# A helical minibinder for a gamma-glutamylcyclotransferase family protein

The target is a gamma-glutamylcyclotransferase family protein from a Planctomycetota bacterium. Every structure and binding outcome described here is predicted by a model, and none is measured.

Target sequence: MNPNDPLLLFVYGTLKRGERNHPLLMDEKYLGDTGTSPDYLLVDLGPYPGMVEKPLEGFSVQGELFEIPYKLIIELDKIEDAPFLFNLELITLADGSKAFSYLYKQSIEGGRILSEGVWQS

Starting design, 94 residues: MEIEELLKEFVILLLKFAEGESDKEEVLAELAKLKPKIFDKLEESGYGDEDLEEIKKKFKELLEEEGVKDEVFEFAFEDLLYILEKAKEKKEEQ

This is the structural model for those sequences.
């Protein structure tokens, strides 16, 4: 396998279609809209949202699924200030399948919980 | 765990990914877990610029020893350089 091998990326914030960072995914395969299992919180942090784990007590976060080449992770890490601000981690989708997503790694203190599981700029 | 051990683990996972020996998704998940461990170790260390240069050299040697080639070598080294730069940046902001 090589850097062009595909992975599934779930996006819920600025990488979604119509959001400011989506151009990074414009050449990648959009697979459809989906949600996470109810094990996450979506938090409005001001200029961007963050998703954090909340096992068994969370919400389904709504977003978009893409197929991307592994090599794109280096560029996405730069935009997400990974692994400090966000980190790419394996998550569970509502249908039980797995995908990668950028989880927020800093304090959510002062953020607003988006209980509907949807973020738009 | 010491930085050298983390670098060796990184190279082993890259080989598994490149060669397709394991489930690709599982290997990628393990790589994703390893990167913050490397970052955290670098951030909490007393490493100066000379130490970071030795880390880069050691990583390059490990990649060569294990026969990591071409595009995989370039992406792996770029990934390490990014992690090193990020750790230094965040340490200086403290």
């Amino acid at each position: 396998m090589n850097p062009n091998d595909p992975l599934l990326l779930f996006v819920y914030g600025t990488l979604k279609r119509g959001e400011r960072n989506h151009p990074l995914l414009m050449d990648e395969k959009y697979l459809g809209d989906t949600g996470t299992s109810p094990d996450y919180l979506l938090v409005d942090l001001g200029p961007y949202p963050g998703m954090v784990e909340k096992p068994l007590e969370g919400f389904s976060v709504q977003g978009e699924l893409f197929e991307i080449p592994y090599k794109l992770i280096i560029e996405l890490d730069k935009i997400e200030d990974a692994p400090f601000l966000f980190n790419l981690e394996l998550i569970t989708l509502a249908d039980g399948s797995k995908a990668f997503s950028y989880l927020y790694k800093q304090s959510i203190e002062g953020g607003r919980i988006l209980s509907e599981g949807v973020w738009q700029s | 765990m010491e930085i050298e051990e983390l670098l060796k683990e990184f190279v082993i996972l890259l080989l598994k990914f490149a060669e397709g020996e394991s489930d690709k998704e599982e290997v990628l998940a393990e790589l994703a877990k390893l990167k913050p461990k490397i970052f955290d170790k670098l951030e909490e260390s007393g490493y100066g610029d000379e130490d970071l240069e030795e880390i880069k050299k050691k990583f390059k040697e490990l990649l060569e020893e294990e026969g990591v080639k071409d595009e995989v070598f370039e992406f792996a080294f770029e990934d390490l350089l990014y992690i090193l730069e990020k750790a230094k940046e965040k340490k200086e902001e403290q």

The binder rests on the target mainly through helices 2 and 4. On helix 2, L28 lies against target L7, Y70 and F100, A29 meets target L90, and the A32 backbone hydrogen-bonds to target N87. Farther along, P36 and F39 cover the loop around target P83.

On helix 4, F75 sits among target P3, K71 and I74, and Y82 lies over target D77 and K78. K86 and K90 form salt bridges with target D81, while D79 and E89 bring like charges close to target D77 and D81, respectively. Helix 1 adds F17 against target Y70 and a backbone hydrogen bond from A18 to target M1.

Each design is made from, and compared with, the baseline, meaning the best design so far. Substitutions and residues not labelled as the target's belong to the binder.

## The target helix and the loop beyond it

A18Q/A32G/Y82F leaves predicted binding about the same, and the starting design remains the baseline. Positions 18 and 32 keep their hydrogen bonds, which use the backbone. F82 still rests on target D77 and K78 but lacks the hydroxyl that bonded to the backbone of target D77 and A82. A new salt bridge from K35 to target D77 may offset part of that loss.

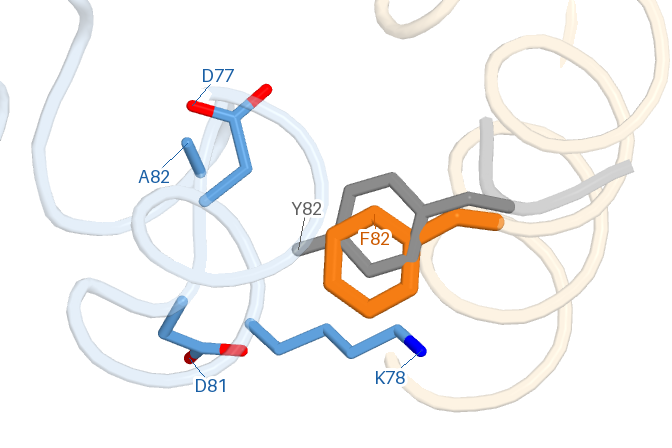
Y82F beside target D77, K78, D81 and A82, with the old side chain gray, the new one orange and target residues blue. The close-ups each come from a single predicted structure, whose polar contacts are dashed; a bond that most other predictions lack is treated as absent in the text.

L14A/Y82F is a predicted loss. F82 again gives up the tyrosine's hydrogen bonds, and P36 loses contact with target N87. Neither leucine nor alanine at 14 holds a steady target contact, so any cost there may lie in the binder's own packing. The two effects cannot be separated.

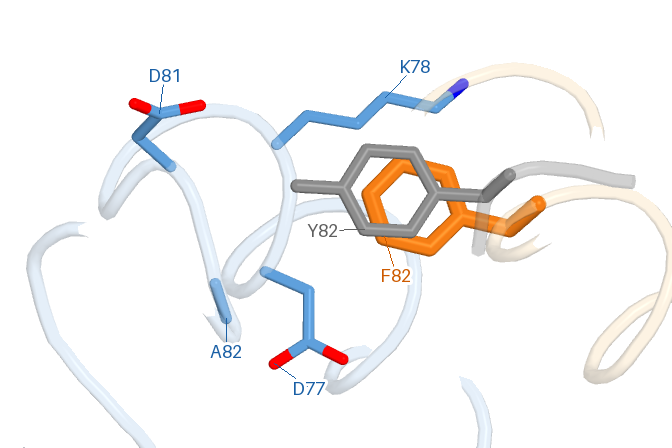
Y82F with target D77, K78, D81 and A82.

F39W is computed to be unfavorable. Tryptophan covers target P83 and F84 just as phenylalanine does, so the contacts do not explain the result. The larger ring may simply fit this loop less well.

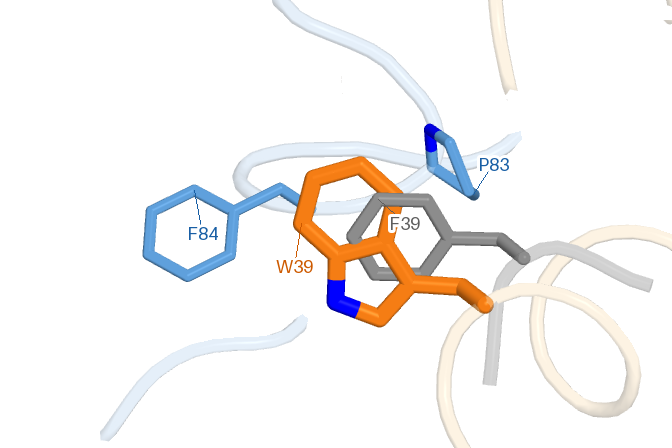
F39W at target P83 and F84.

A18M/E19R/K35A is far less likely to bind, by the model, which finds no reliable placement for it. In the baseline, A18 bonds to the backbone of target M1, E19 grazes the same residue, and K35 lightly touches target Y70, I73, D77 and P83. Alanine at 35 cannot pair with target D77, but the charge reversal at 19 or the bulk at 18 could matter as much.

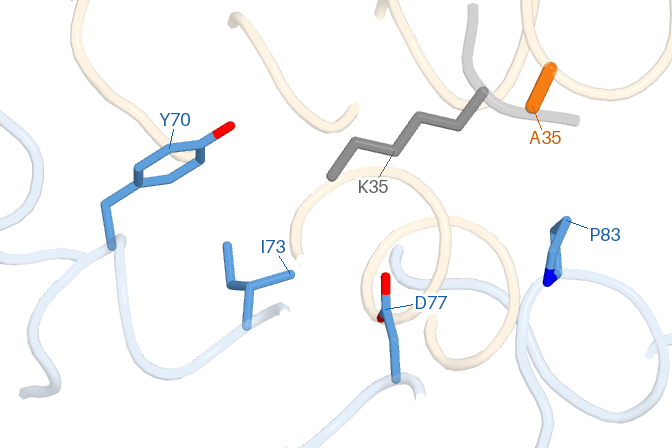
K35A, with the variant laid onto the baseline pose, near target Y70, I73, D77 and P83.

Y82M gives a poorer predicted binder. Methionine keeps contact with target D77 and K78 but loses target A82 and the hydrogen bonds to the target backbone, apparently without enough in return. K35 pairs with target D77 here too, so that salt bridge does not ensure a predicted gain.

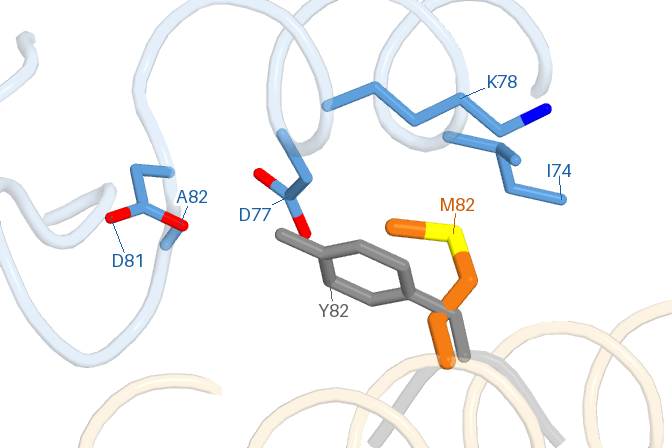
Y82M among target I74, D77, K78, D81 and A82.

## The target strands and N-terminus

E25Y is computed to be roughly neutral and is not kept. Where glutamate only brushes target K98 and F100, tyrosine spreads over target L7, L90, K98 and F100 and hydrogen-bonds to the backbone of target L8. A ring with a polar tip seems suited to this largely nonpolar patch, and the contacts leave the lack of benefit unexplained.

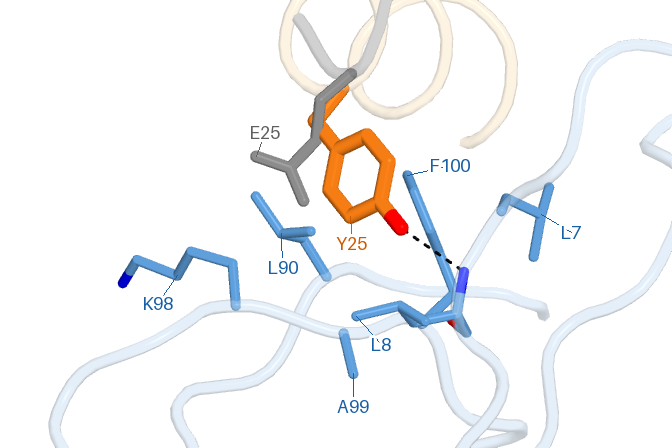
E25Y over target L7, L8, L90, K98 and F100.

E19W/K24V/E71M is expected to reduce affinity. V24 makes firmer contact with target M1 than lysine does, M71 keeps the contact with target P3, and W19 finds no steady partner. P36 also parts from target N87. Trading charged side chains for hydrophobic ones at this edge may bury too little surface to pay off.

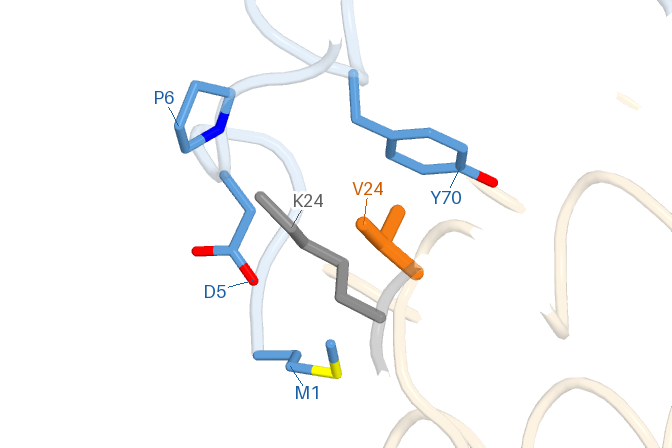
K24V near target M1, D5, P6 and Y70.

With A18L/G20F/V72T, the model predicts a loss. L18 adds side-chain contact with target M1 while keeping its backbone bond, T72 only skims that methionine, and F20 has no lasting contact. Position 20 lies in a binder loop, where replacing glycine could strain the turn, although this design does not isolate that effect.

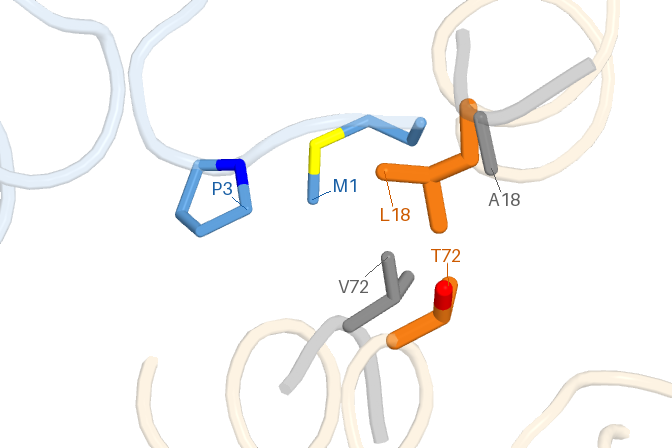
A18L and V72T beside target M1 and P3.

K24E/A29G/D79N is a poorer predicted binder. N79 removes the like charge beside target D77 and rests on target I74, but E24 creates a similar conflict with target D5. Glycine at 29 also gives up alanine's contact with target L90. These costs plausibly outweigh any relief at 79.

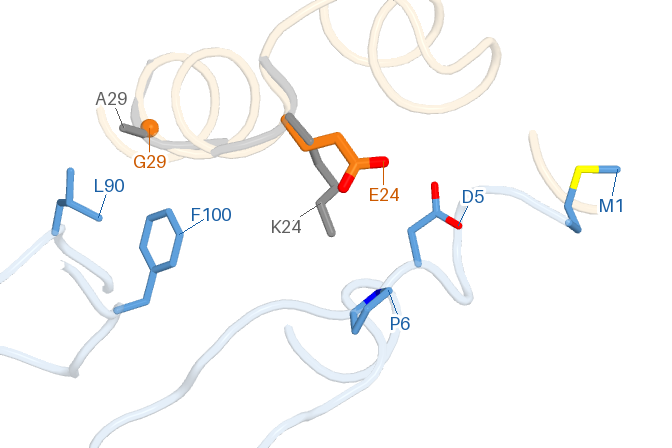
K24E and A29G with target M1, D5, P6, L90 and F100.

L28F/F75H makes little difference to predicted binding and is not carried forward. F28 retains leucine's partners and also reaches target M1 and L88, while H75 still meets target P3, K71 and I74. Both positions seem to accept these rings, though opposing effects could be cancelling.

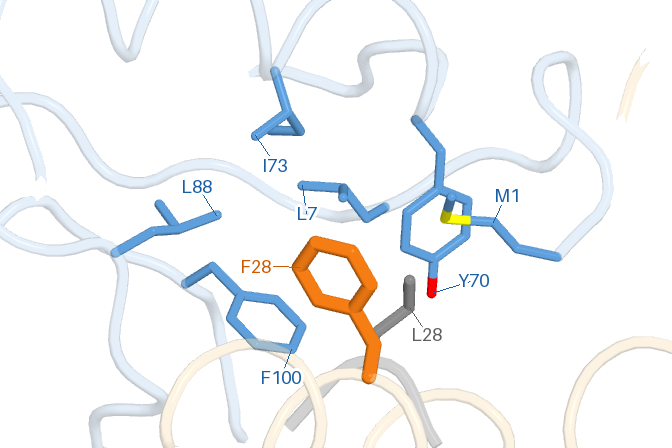
L28F among target M1, L7, Y70, I73, L88 and F100.

## Along binder helix 2

E25L/P36F is computed to be unfavorable. L25 settles onto target L90, K98 and F100. F36 keeps target P83 but loses proline's contact with target N87, and the A32 backbone bond to that asparagine disappears as well. A large ring in place of proline may change how this stretch of helix sits.

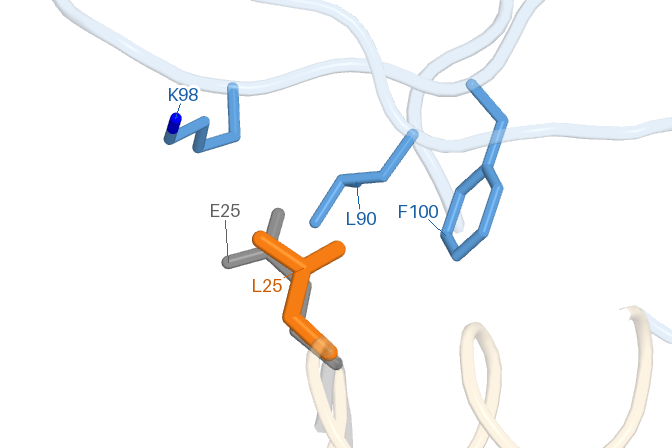
E25L against target L90, K98 and F100.

E25R/F39Q brings a large predicted loss, with no dependable bound arrangement to inspect. Glutamine removes the ring that covered target P83 and F84, and arginine puts a positive charge at a position near target K98. Either could be responsible.

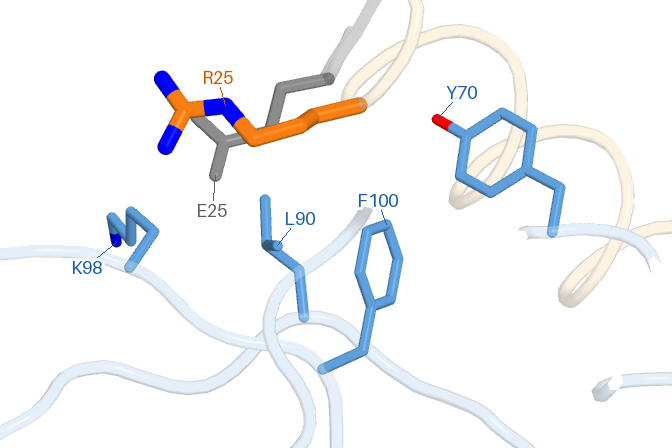
E25R with target Y70, L90, K98 and F100.

A32G alone leaves the prediction essentially unchanged, so the starting design is still the baseline. The backbone hydrogen bond to target N87 survives, suggesting that alanine's methyl group adds little.

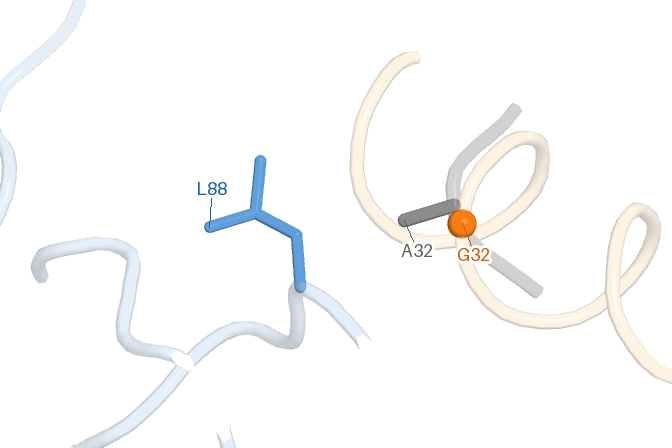
A32G beside target L88.

## Binder helix 4 and its neighbors

F17Y/Y82V is expected to enhance affinity greatly and becomes the baseline. The ring at 17 shifts from target Y70 to target M1 and D5, and its new hydroxyl allows a hydrogen bond to the aspartate. V82 touches target K78 but gives up tyrosine's hydrogen bonds. Elsewhere, L14 meets target M1, E25 meets target K98, and K35 pairs with target D77.

A better hold on the target's N-terminus is one plausible explanation, and a compact residue at 82 may also let helix 4 settle differently. Neither substitution is tested alone, but the pair shows that the hydrogen bonds at 82 can be dispensable.

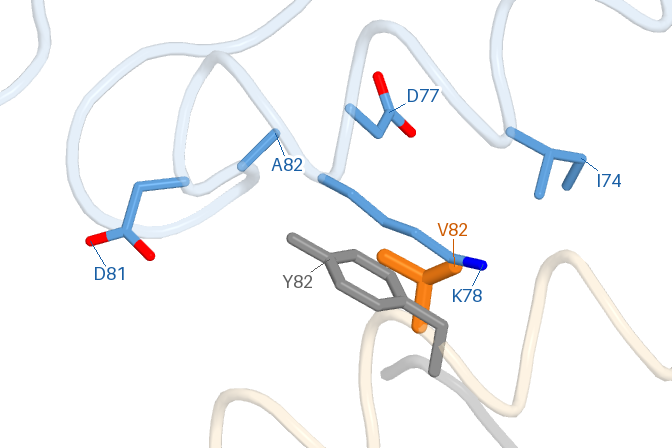
Y82V near target I74, D77, K78, D81 and A82.

Adding D79Q yields a predicted gain, and it is carried forward. Aspartate touches target I74 but sits close to the like charge of target D77. Neutral glutamine lies against both target I73 and I74, so it probably helps by easing repulsion and extending the packing. L28 and L31 also gain target M1, while K24 loses a salt bridge with target D5 and E25 draws back from target L90 and K98.

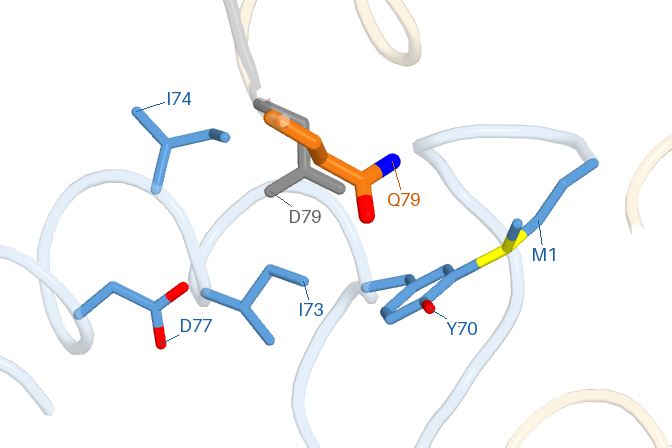
D79Q with target M1, Y70, I73, I74 and D77.

By the model, L28K/F75R/K86H is much less likely to bind, and its position on the target is uncertain. In the baseline, L28 contacts target M1, Y70 and F100, and F75 nestles among target P3, Y70, K71, I73 and I74. Burying positive charges in these mostly nonpolar sites is probably costly. Histidine also replaces the lysine that pairs with target D81, and no single cause is isolated.

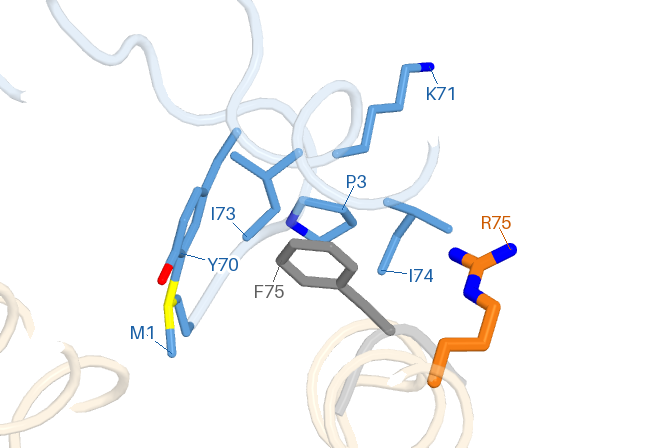
F75R with target M1, P3, Y70, K71, I73 and I74.

## Across binder helices 2 and 4

E25Y/A32S/K86L is a better predicted binder and becomes the baseline. Y25 again covers target L7, L90, K98 and F100 and bonds to the backbone of target L8. S32 keeps the backbone bond to target N87 and adds a hydrogen bond to the backbone of target L88. L86 gives up the salt bridge with target D81 but stays against that residue and target F84.

E25Y alone was neutral in the starting design, so the benefit may come from its companions, the altered background or the combination.

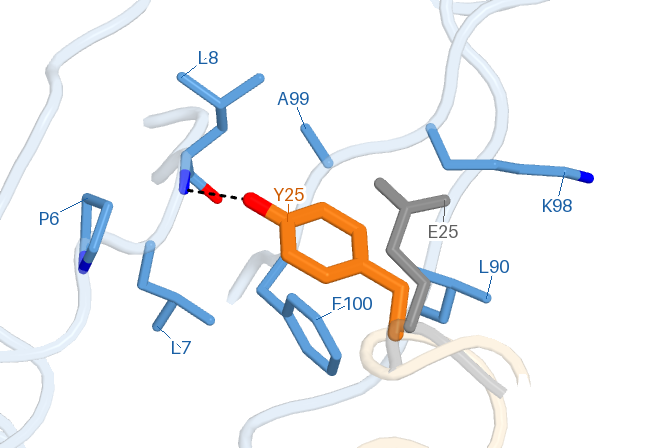
E25Y against target L7, L8, L90, K98 and F100.

A29W/F75Y is expected to reduce affinity. Despite its size, W29 gains no partner beyond target L90. Y75 adds a hydrogen bond to the backbone of target Y70 but loses target M1 and I73. Q79 also bonds to target Y70 while leaving target I73, and V82 loses target I74.

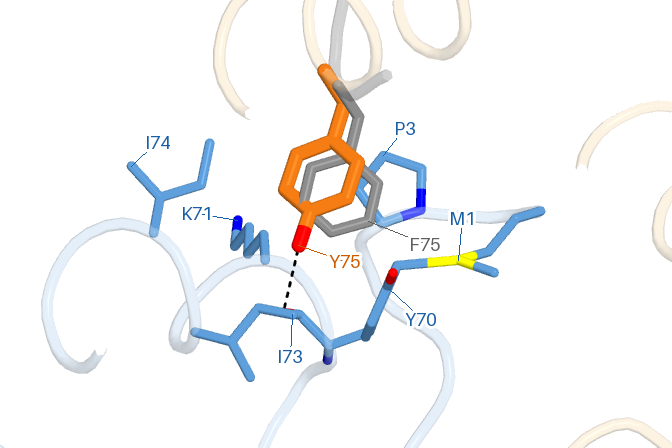
F75Y among target M1, P3, Y70, K71, I73 and I74.

F75Y on its own is also a predicted loss. Y75 and Q79 form the same new hydrogen bonds and again lose target I73, while L31, V72 and Y75 all lose target M1. The added hydroxyl is thus enough to lower predicted binding, probably because it disturbs a nonpolar cluster worth more than the bonds gained.

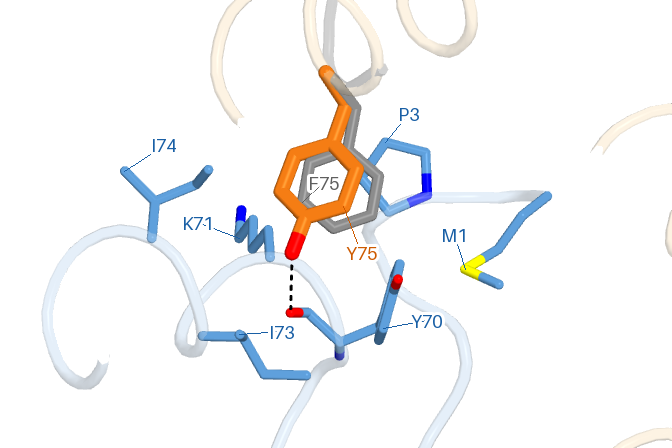
The single substitution F75Y with target M1, P3, Y70, K71, I73 and I74.

## The whole interface

The best design carries F17Y/E25Y/A32S/D79Q/Y82V/K86L. It is a far better predicted binder than the starting design, and its interface is modelled with confidence.

Final sequence: MEIEELLKEFVILLLKYAEGESDKYEVLAELSKLKPKIFDKLEESGYGDEDLEEIKKKFKELLEEEGVKDEVFEFAFEQLLVILELAKEKKEEQ

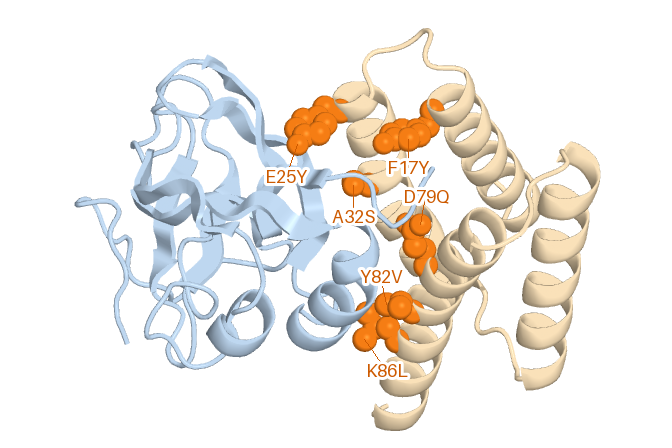
The final complex, with the target pale blue, the binder pale orange and side chains that differ from the start as orange spheres.

The predictions favor a nonpolar center, with L14, L28, L31, V72 and F75 gathered around target M1 and F75 also covering the target helix from Y70 to I74. Beside it, they favor neutral glutamine over aspartate at 79, near target D77, which pairs with K35. At the loop holding target P83 and F84, they support keeping P36 and F39.

The best predicted design also places tyrosines at 17 and 25, where a ring can pack while its hydroxyl reaches a polar partner, along with a small hydrogen-bonding residue at 32 and aliphatic residues at 82 and 86. These choices are supported as the groups F17Y/Y82V and E25Y/A32S/K86L.

The predictions disfavor tryptophan at 39, tyrosine at 75 and methionine at 82, each tested alone. Combined substitutions suggest also avoiding positive charges at 28 and 75, an acid near target D5, a bulky ring at 36 and a polar residue at 39. Extra contacts or hydrogen bonds do not reliably improve predicted binding, particularly when they displace the packing around target M1 and I73.